The nanobody covered a surface of the Legionella BRCT domain-containing protein made largely of loops, with several acidic side chains, adjoining strand residues and a helical proline and glutamine. All structures and outcomes were computed rather than measured, with binding changes reflecting how a model rated each predicted interface.

Target sequence: MVRFHLPAQKPYHTLDALEFSEKTFHLLGNFRSCKTKKEFGERIENLGGKIRGEGQTKNLNFKNTDYFVVGDNHYKEGQNGNKISRVDSYNSRHAPQEQIPKISESHCNELMEKYLQLKPK

Starting nanobody sequence: QVQLQESGGGLVQPGGSLRLSCAASGLTFLFNVVSWYRQAPGKERELVATTYFGSSETQYADSVKGRFTISRDNAKNTVSLQMNSLKPEDTAVYYCNLARRLRGEVEQYWGQGTQVTVSS

Here is the predicted structure of the unmutated complex.
């Protein structure tokens, strides 16, 4: 019997709902539900959000980020695991109300769909 | 204007129970982080319990785990803290905190507090 001692990895946050308007989302990794990260970001922008994680905003900025969204195809991003680890390290050093939620692409899609149902027409 | 109002504090014997409530006006609890803090005389304010509005995202201070439960009452638009097996060490003013992120900043709102006293 082999017992593995792995570093604790923080799970993704699971939210009941998410307000997208005027929030900044940093996209990490490769996304499965869109052809490009840019395309996924545009869906968030259509809801009033702002996007980081491309080009000039590729570097992490904990002071200017409200949510991290991790693409479901992150398996192919071996080196981007360092950014995810840095997000987890940041959150472990901060009180929950100051933490920056890390959500999966799949959960973000669910939250966008729910947000559209909650908005008044 | 966001306002938070705590209620439910009081005097209770060791081993007893109390239920605190926090009601908000001017902002819904959706999309937001709600926490309970407490502050005993001469001590720093400390985190007791936190919930995102989602059942899987509760966290507790080690000193209250298994005794305190944070929960939401959707019918009353309130967040509650059920406190069981109370000890003299739990004596403090308890504060409700609501935090939201907006434009890269964390905005926090605090209630006035409710006194909990655990004494024989």
């Amino acid at each position: 019997m082999v017992r593995f001692h792995l570093p604790a990895q923080k799970p993704y946050h699971t939210l009941d709902a998410l307000e997208f308007s005027e929030k900044t989302f940093h996209l990490l990794g490769n996304f499965r539900s869109c052809k490009t990260k840019k395309e996924f970001g545009e869906r968030i922008e259509n809801l009033g959000g702002k996007i980081r994680g491309e080009g000039q905003t590729k570097n992490l900025n904990f002071k200017n980020t409200d949510y991290f969204v991790v693409g479901d195809n992150h398996y192919k991003e071996g080196q981007n695991g360092n950014k995810i680890s840095r997000v987890d390290s940041y959150n472990s050093r901060h009180a929950p109300q100051e933490q920056i939620p890390k959500i999966s692409e799949s959960h973000c899609n669910e939250l966008m769909e729910k947000y559209l149902q909650l908005k008044p027409k | 204007q966001v306002q938070l109002q705590e209620s439910g504090g009081g005097l209770v014997q060791p081993g007893g129970s109390l239920r605190l409530s926090c009601a908000a006006s001017g902002l819904t609890f959706l999309f937001n982080v709600v926490s309970w803090y407490r502050q005993a005389p001469g001590k720093e304010r400390e985190l007791v319990a936190t919930t995102y509005f989602g059942s899987s995202e509760t966290q507790y201070a080690d000193s209250v785990k298994g005794r305190f439960t944070i929960s939401r009452d959707n019918a009353k638009n309130t967040v509650s803290l059920q406190m069981n097996s109370l000890k003299p060490e739990d004596t403090a003013v308890y504060y409700c905190n609501l935090a939201r992120r907006l434009r890269g900043e964390v905005e926090q709102y605090w209630g006035q507090g409710t006194q909990v006293t655990v004494s024989s």

Numbering was sequential along each chain, not by an antibody scheme. Initially, the binder's CDR1 loop rested on target A17 to E19, CDR2 lay beside target H13 to D16, and CDR3 reached target E22, K23 and D66. Framework residues met target P96 and Q97. All substitutions were in the binder.

## Design 1

F31R, Y52G, E57N and G104V together were predicted to weaken binding greatly. They removed aromatic rings that had lain against target A17 to E19 and H13. The variant could not be placed reliably, so its contacts gave no explanation.

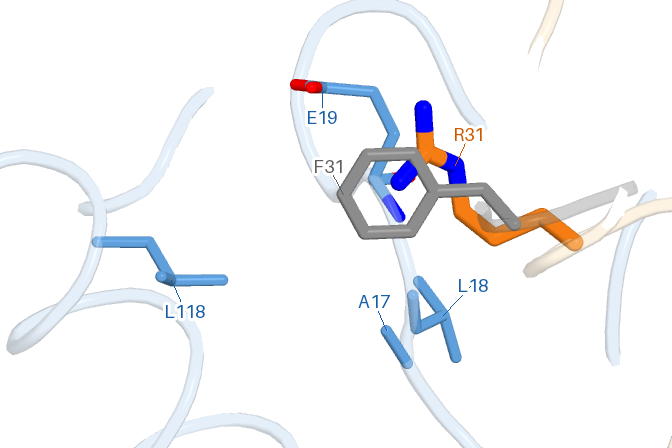
F31R beside target A17, L18, E19 and L118, with the old side chain gray, the new one orange and target residues blue. These views use one predicted model apiece and draw its polar contacts as dashes; the text goes by what most predictions agree on, which may be fewer bonds.

## Design 2

G54N with L102R left predicted binding about the same. N54 hydrogen-bonded to target T14, and R102 exchanged packing on target K23 for a salt bridge to E22. Lost contacts with target H13 and D16 may have offset these gains, and the starting design was retained.

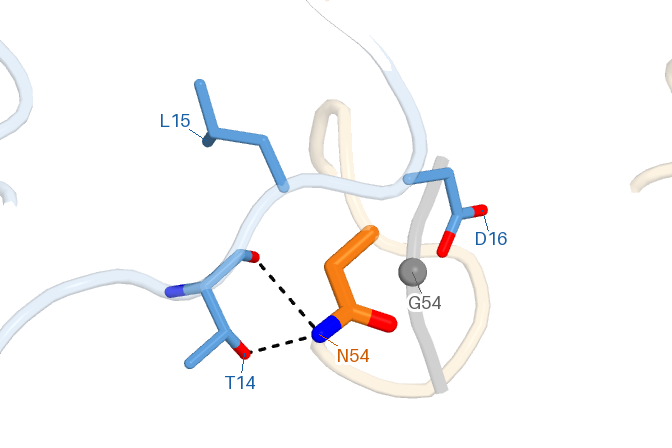
G54N beside target T14, L15 and D16.

## Design 3

The variant carrying F31H and F53I was expected to be a much weaker binder. Previously, F31 had covered target A17 to E19, and the F53 backbone had paired with that of target D16. No dependable pose emerged to show which change mattered.

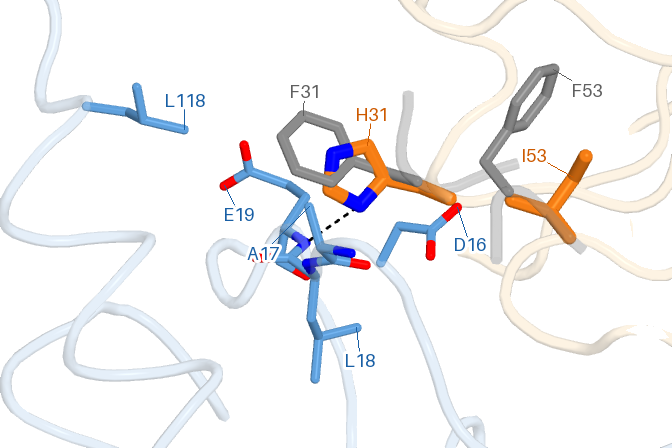
F31H and F53I near target D16 to E19 and L118.

## Design 4

F31I and Y52H were predicted to impair binding. I31 kept no consistent contact with the target, and H52 only grazed target H13, against which the tyrosine had packed. New contacts elsewhere apparently did not make up for the lost aromatic packing.

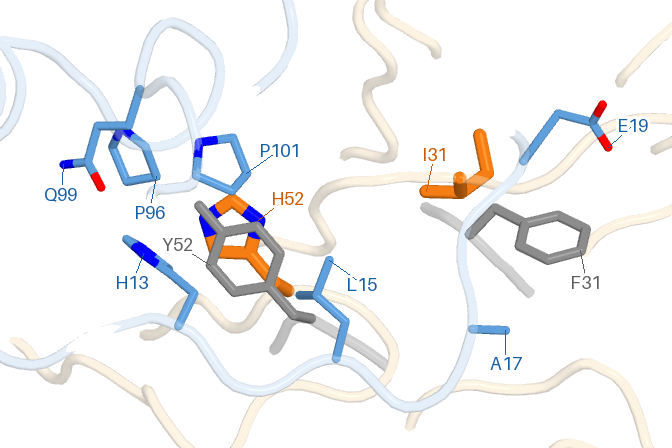
Y52H and F31I with target H13, A17, E19 and P96.

## Design 5

With F31Y, L102R and R103Y, the nanobody was predicted to bind more tightly, and it became the best design so far. Y31 preserved the packing on target A17 to E19. R102 took over the salt bridge to target E22, while Y103 kept the backbone pairing with E22, lay against K23 and K50, and added a backbone hydrogen bond to D66. A ring plausibly suited those lysines better than another positive charge, although no substitution was tested alone.

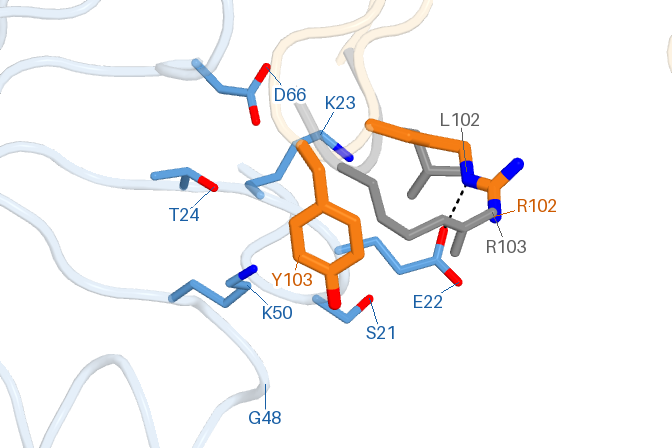
R103Y and L102R beside target E22, K23, K50 and D66.

## Design 6

Adding T50I, S55T, R102S and Y103L to design 5 was predicted to weaken binding. I50 still met target P96, but T55 lost contacts with target T14 and L15. S102 could not form the E22 salt bridge, and L103 no longer packed against the target lysines. Binder R101 also lost its salt bridge to target D66, leaving several possible causes.

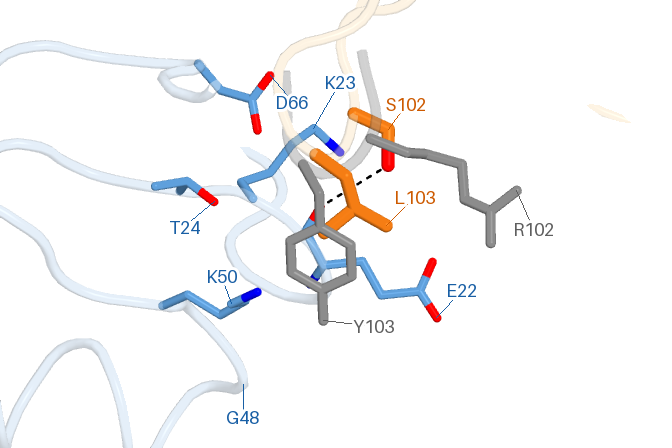
Y103L and R102S beside target E22, K23, K50 and D66.

## Design 7

Y31R with Y52D was expected to give a weaker binder. R31 gained a salt bridge to target E19 but left A17, and D52 gave up the packing on target P96. The added charge pair seemed insufficient to replace these nonpolar contacts.

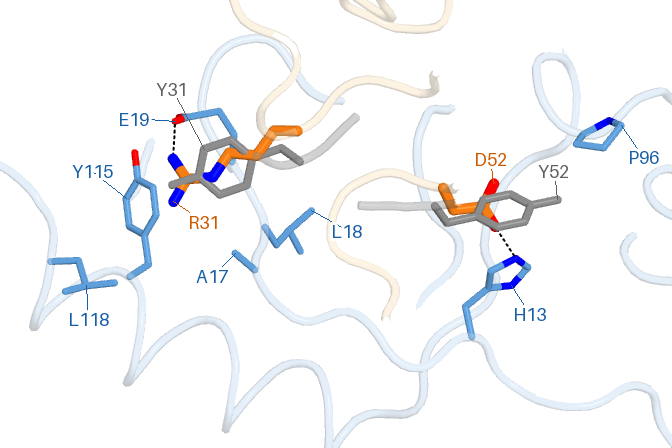
Y31R and Y52D with target H13, A17, E19 and P96.

## Design 8

S55H and E105K were predicted to improve binding, and both were carried forward. The contacts did not explain the gain: H55 lost the serine's interactions with target T14 and L15, and K105 only brushed target K63 and D66. Removing a negative charge near D66 may have helped.

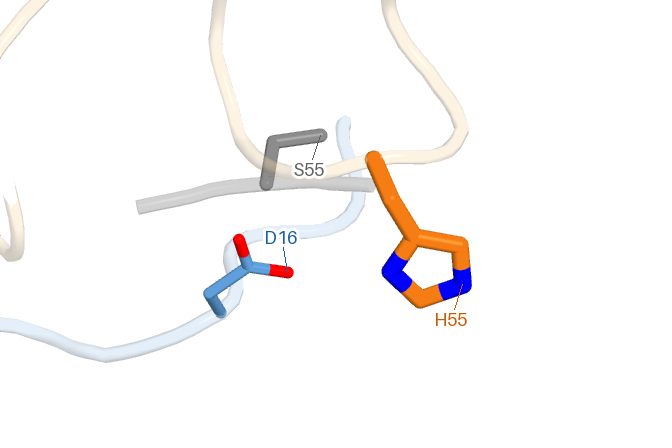
S55H beside target D16, with the old binder laid onto the new pose.

## Design 9

Relative to design 8, Y52F, A99D and Y103W were predicted to impair binding severely. A99 had sat against target Q97, where a carboxylate might be hard to accommodate, and tryptophan added bulk near target E22 and K50. Without a reliable pose, both explanations remained tentative.

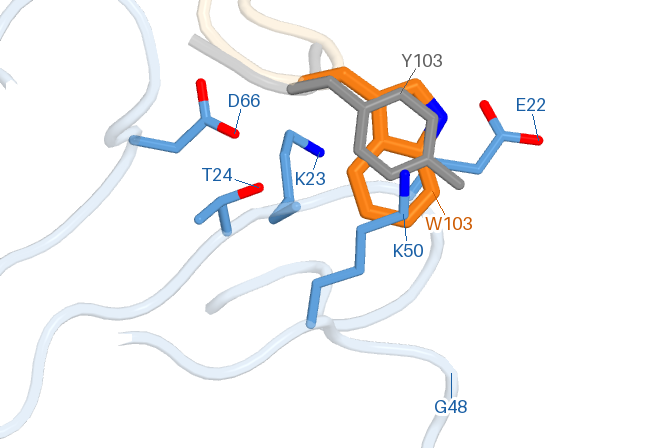
Y103W near target E22, K23, K50 and D66.

## Design 10

A variant with G54S, R102Y, Y103F and K105T was predicted to bind more weakly. F103 retained the tyrosine's contacts, and S54 gained a hydrogen bond to target D16. Y102 replaced the salt bridge to target E22 with packing, a plausible cost alongside lost contacts at target Q97 and H13.

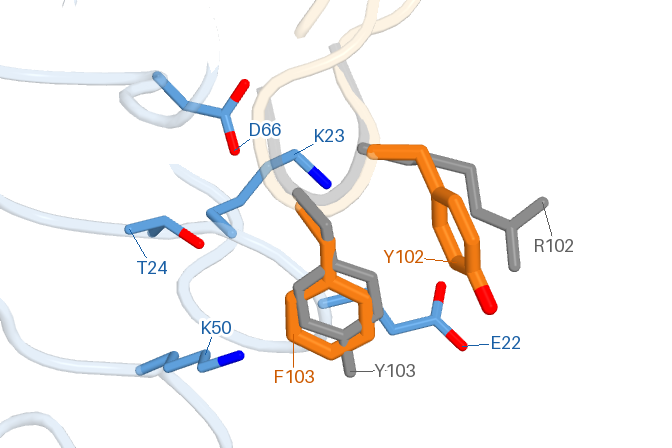
Y103F and R102Y beside target E22, K23, K50 and D66.

## Design 11

Much weaker binding was predicted for F53V, R101P and G104H, and the complex could not be modelled confidently. R101 had linked target K23, T65, D66 and Q99. Proline lacks both its charge and its backbone NH and probably disrupted this network, though the other substitutions also altered contacting residues.

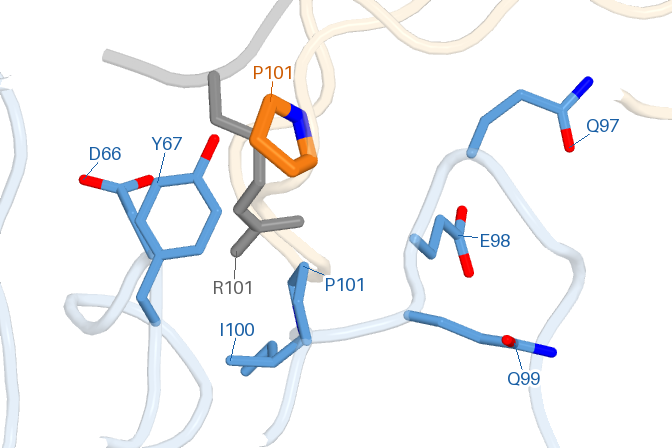
R101P near target D66, Y67, Q99 and P101, with the variant laid onto the earlier design's pose.

## Design 12

Y31F, Y52L, R102L and Q108D were predicted to weaken binding. F31 stayed on target A17 to E19, and L52 on P96. However, L102 lost the E22 salt bridge, and binder positions 37, 99 and 108 all ceased to pack against target Q97.

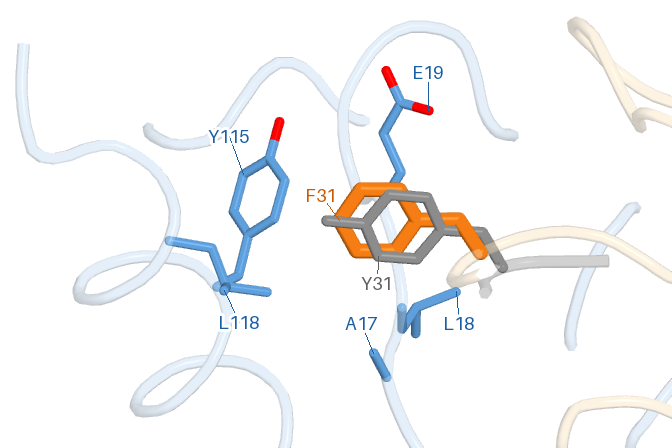
Y31F with target A17 to E19, Y115 and L118.

## Design 13

Y31F, V33N, Y52L and H55T made little difference to predicted binding, so design 8 remained the best design so far. F31 kept its packing, N33 loosened from target P96, and T55 met target L15. Because Y31F and Y52L were tolerated here, R102L or Q108D seemed the likelier cause of the decline in design 12.

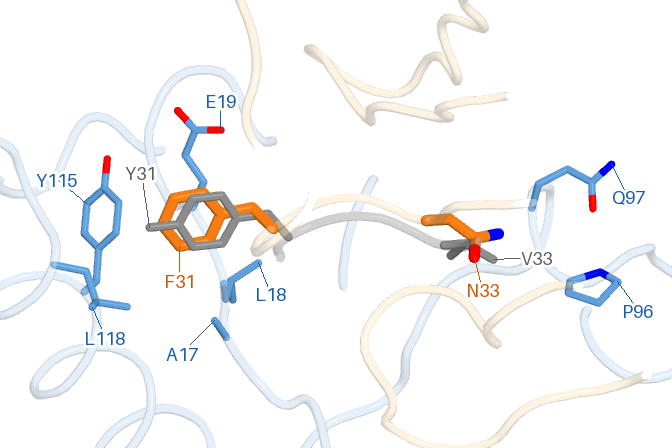
Y31F and V33N with target A17 to E19, P96 and Q97.

## Design 14

G54S, R101T and K105I were expected to produce a far weaker binder. T101 hydrogen-bonded to target D66 but lost arginine's salt bridge and its bonds to the T65 and Q99 backbones. The nanobody shifted and shed contacts with target P96 and Q97, suggesting that the long side chain had helped to position it.

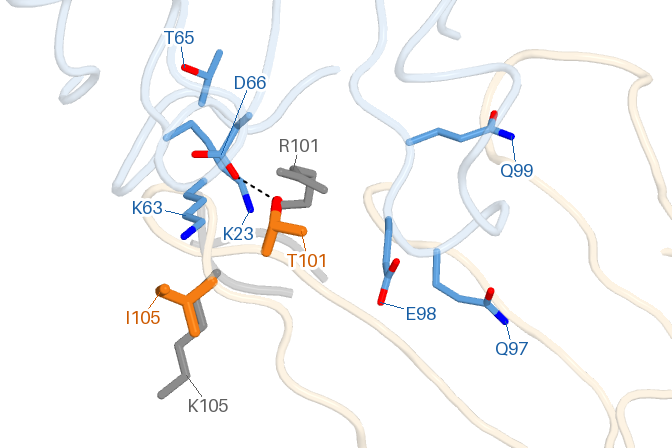
R101T and K105I near target K23, K63, T65, D66 and Q99.

## Design 15

Y31R and T50R were predicted to impair binding greatly. Long, charged side chains replaced residues packed against target A17 to E19 and P96. Crowding near the proline was one possibility, but the pose was too uncertain to tell.

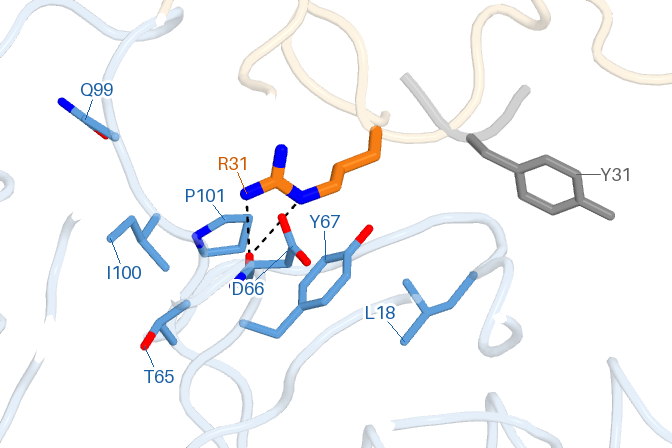
Y31R shown with target L18, D66, Y67 and Q99.

## Design 16

V33L, Y52M, F53E and G54N were predicted to strengthen binding greatly, and all four were kept. L33 moved its contact from target P96 to Q97, and M52 packed against both. E53 traded the phenylalanine's packing for contact and a hydrogen bond with target Y67, and its backbone paired with D16 instead of L15. N54 hydrogen-bonded to target T14, as it had without net benefit in design 2. The combination apparently fitted better, despite lost packing by binder Y37, L47 and T50.

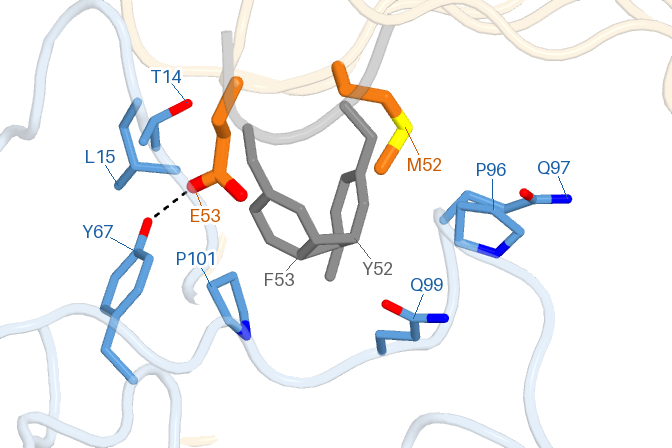
F53E and Y52M with target L15, Y67, P96 and Q97.

## Design 17

Compared with design 16, a variant bearing L30Q, Y31W, R102N and Y103H was predicted to bind far more weakly. It altered both residues resting on target A17, removed a charge paired with E22 and shrank the ring against K50. No trustworthy pose was available to separate these effects.

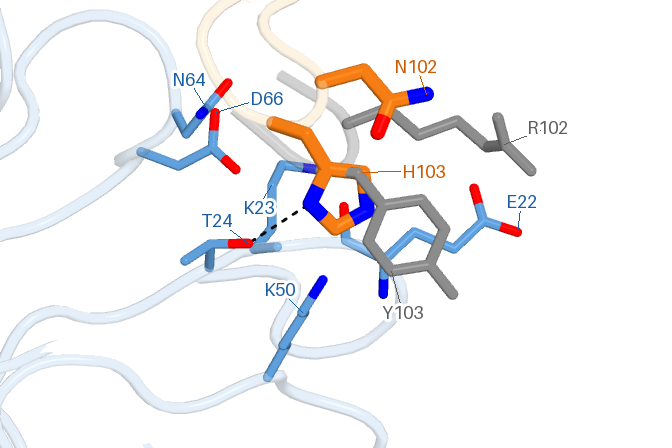
Y103H and R102N near target E22, K23, K50 and D66.

## Design 18

Y31F, H55S, R102L and Y103R were predicted to weaken binding substantially. F31 kept its packing, while S55 stopped packing on target D16. The salt bridge to target E22 moved from binder position 102 to 103, at the expense of contact with K50. The pose shifted and binder R100 lost its own bridge to E22, suggesting that the placement of the charge mattered.

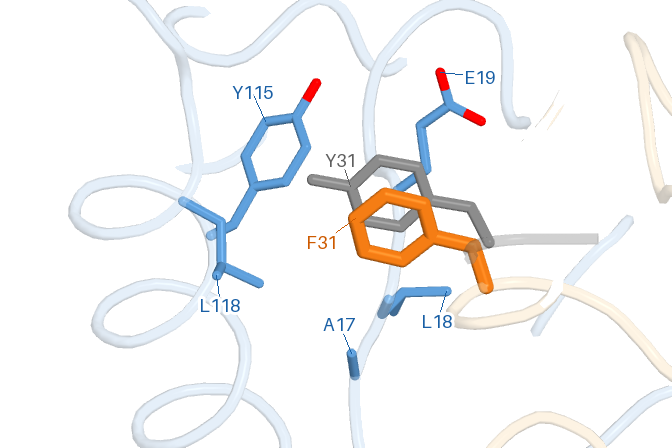
Y31F beside target A17 to E19, Y115 and L118.

## Final design and target preferences

Design 16 was the best overall and was predicted to bind much more tightly than the start, with a confidently modelled interface. It carried F31Y, V33L, Y52M, F53E, G54N, S55H, L102R, R103Y and E105K.

Final nanobody sequence: QVQLQESGGGLVQPGGSLRLSCAASGLTFLYNLVSWYRQAPGKERELVATTMENHSETQYADSVKGRFTISRDNAKNTVSLQMNSLKPEDTAVYYCNLARRRYGKVEQYWGQGTQVTVSS

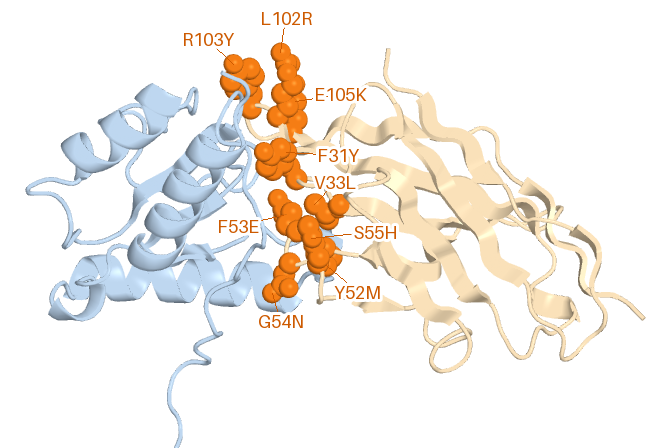
The final complex, with the target pale blue, the binder pale orange and side chains differing from the start as orange spheres.

Because substitutions always came in groups, preferences at single positions were inferences. The predictions favored tyrosine or phenylalanine at binder position 31 against target A17 to E19, and nonpolar side chains at 33 and 52 against target P96 and Q97. Alongside these, they favored hydrogen-bonding residues at 53 and 54, facing target Y67 and T14. In CDR3, they favored arginine at 101 reaching target D66 and Q99, arginine at 102 paired with target E22, and a tyrosine-sized ring at 103 against target K50. Changes to avoid, judging by the designs that contained them, were replacing R101, removing the charge at 102, putting arginine, histidine, isoleucine or tryptophan at 31, enlarging G104, and introducing charge at 50, 99 or 108 beside target P96 and Q97.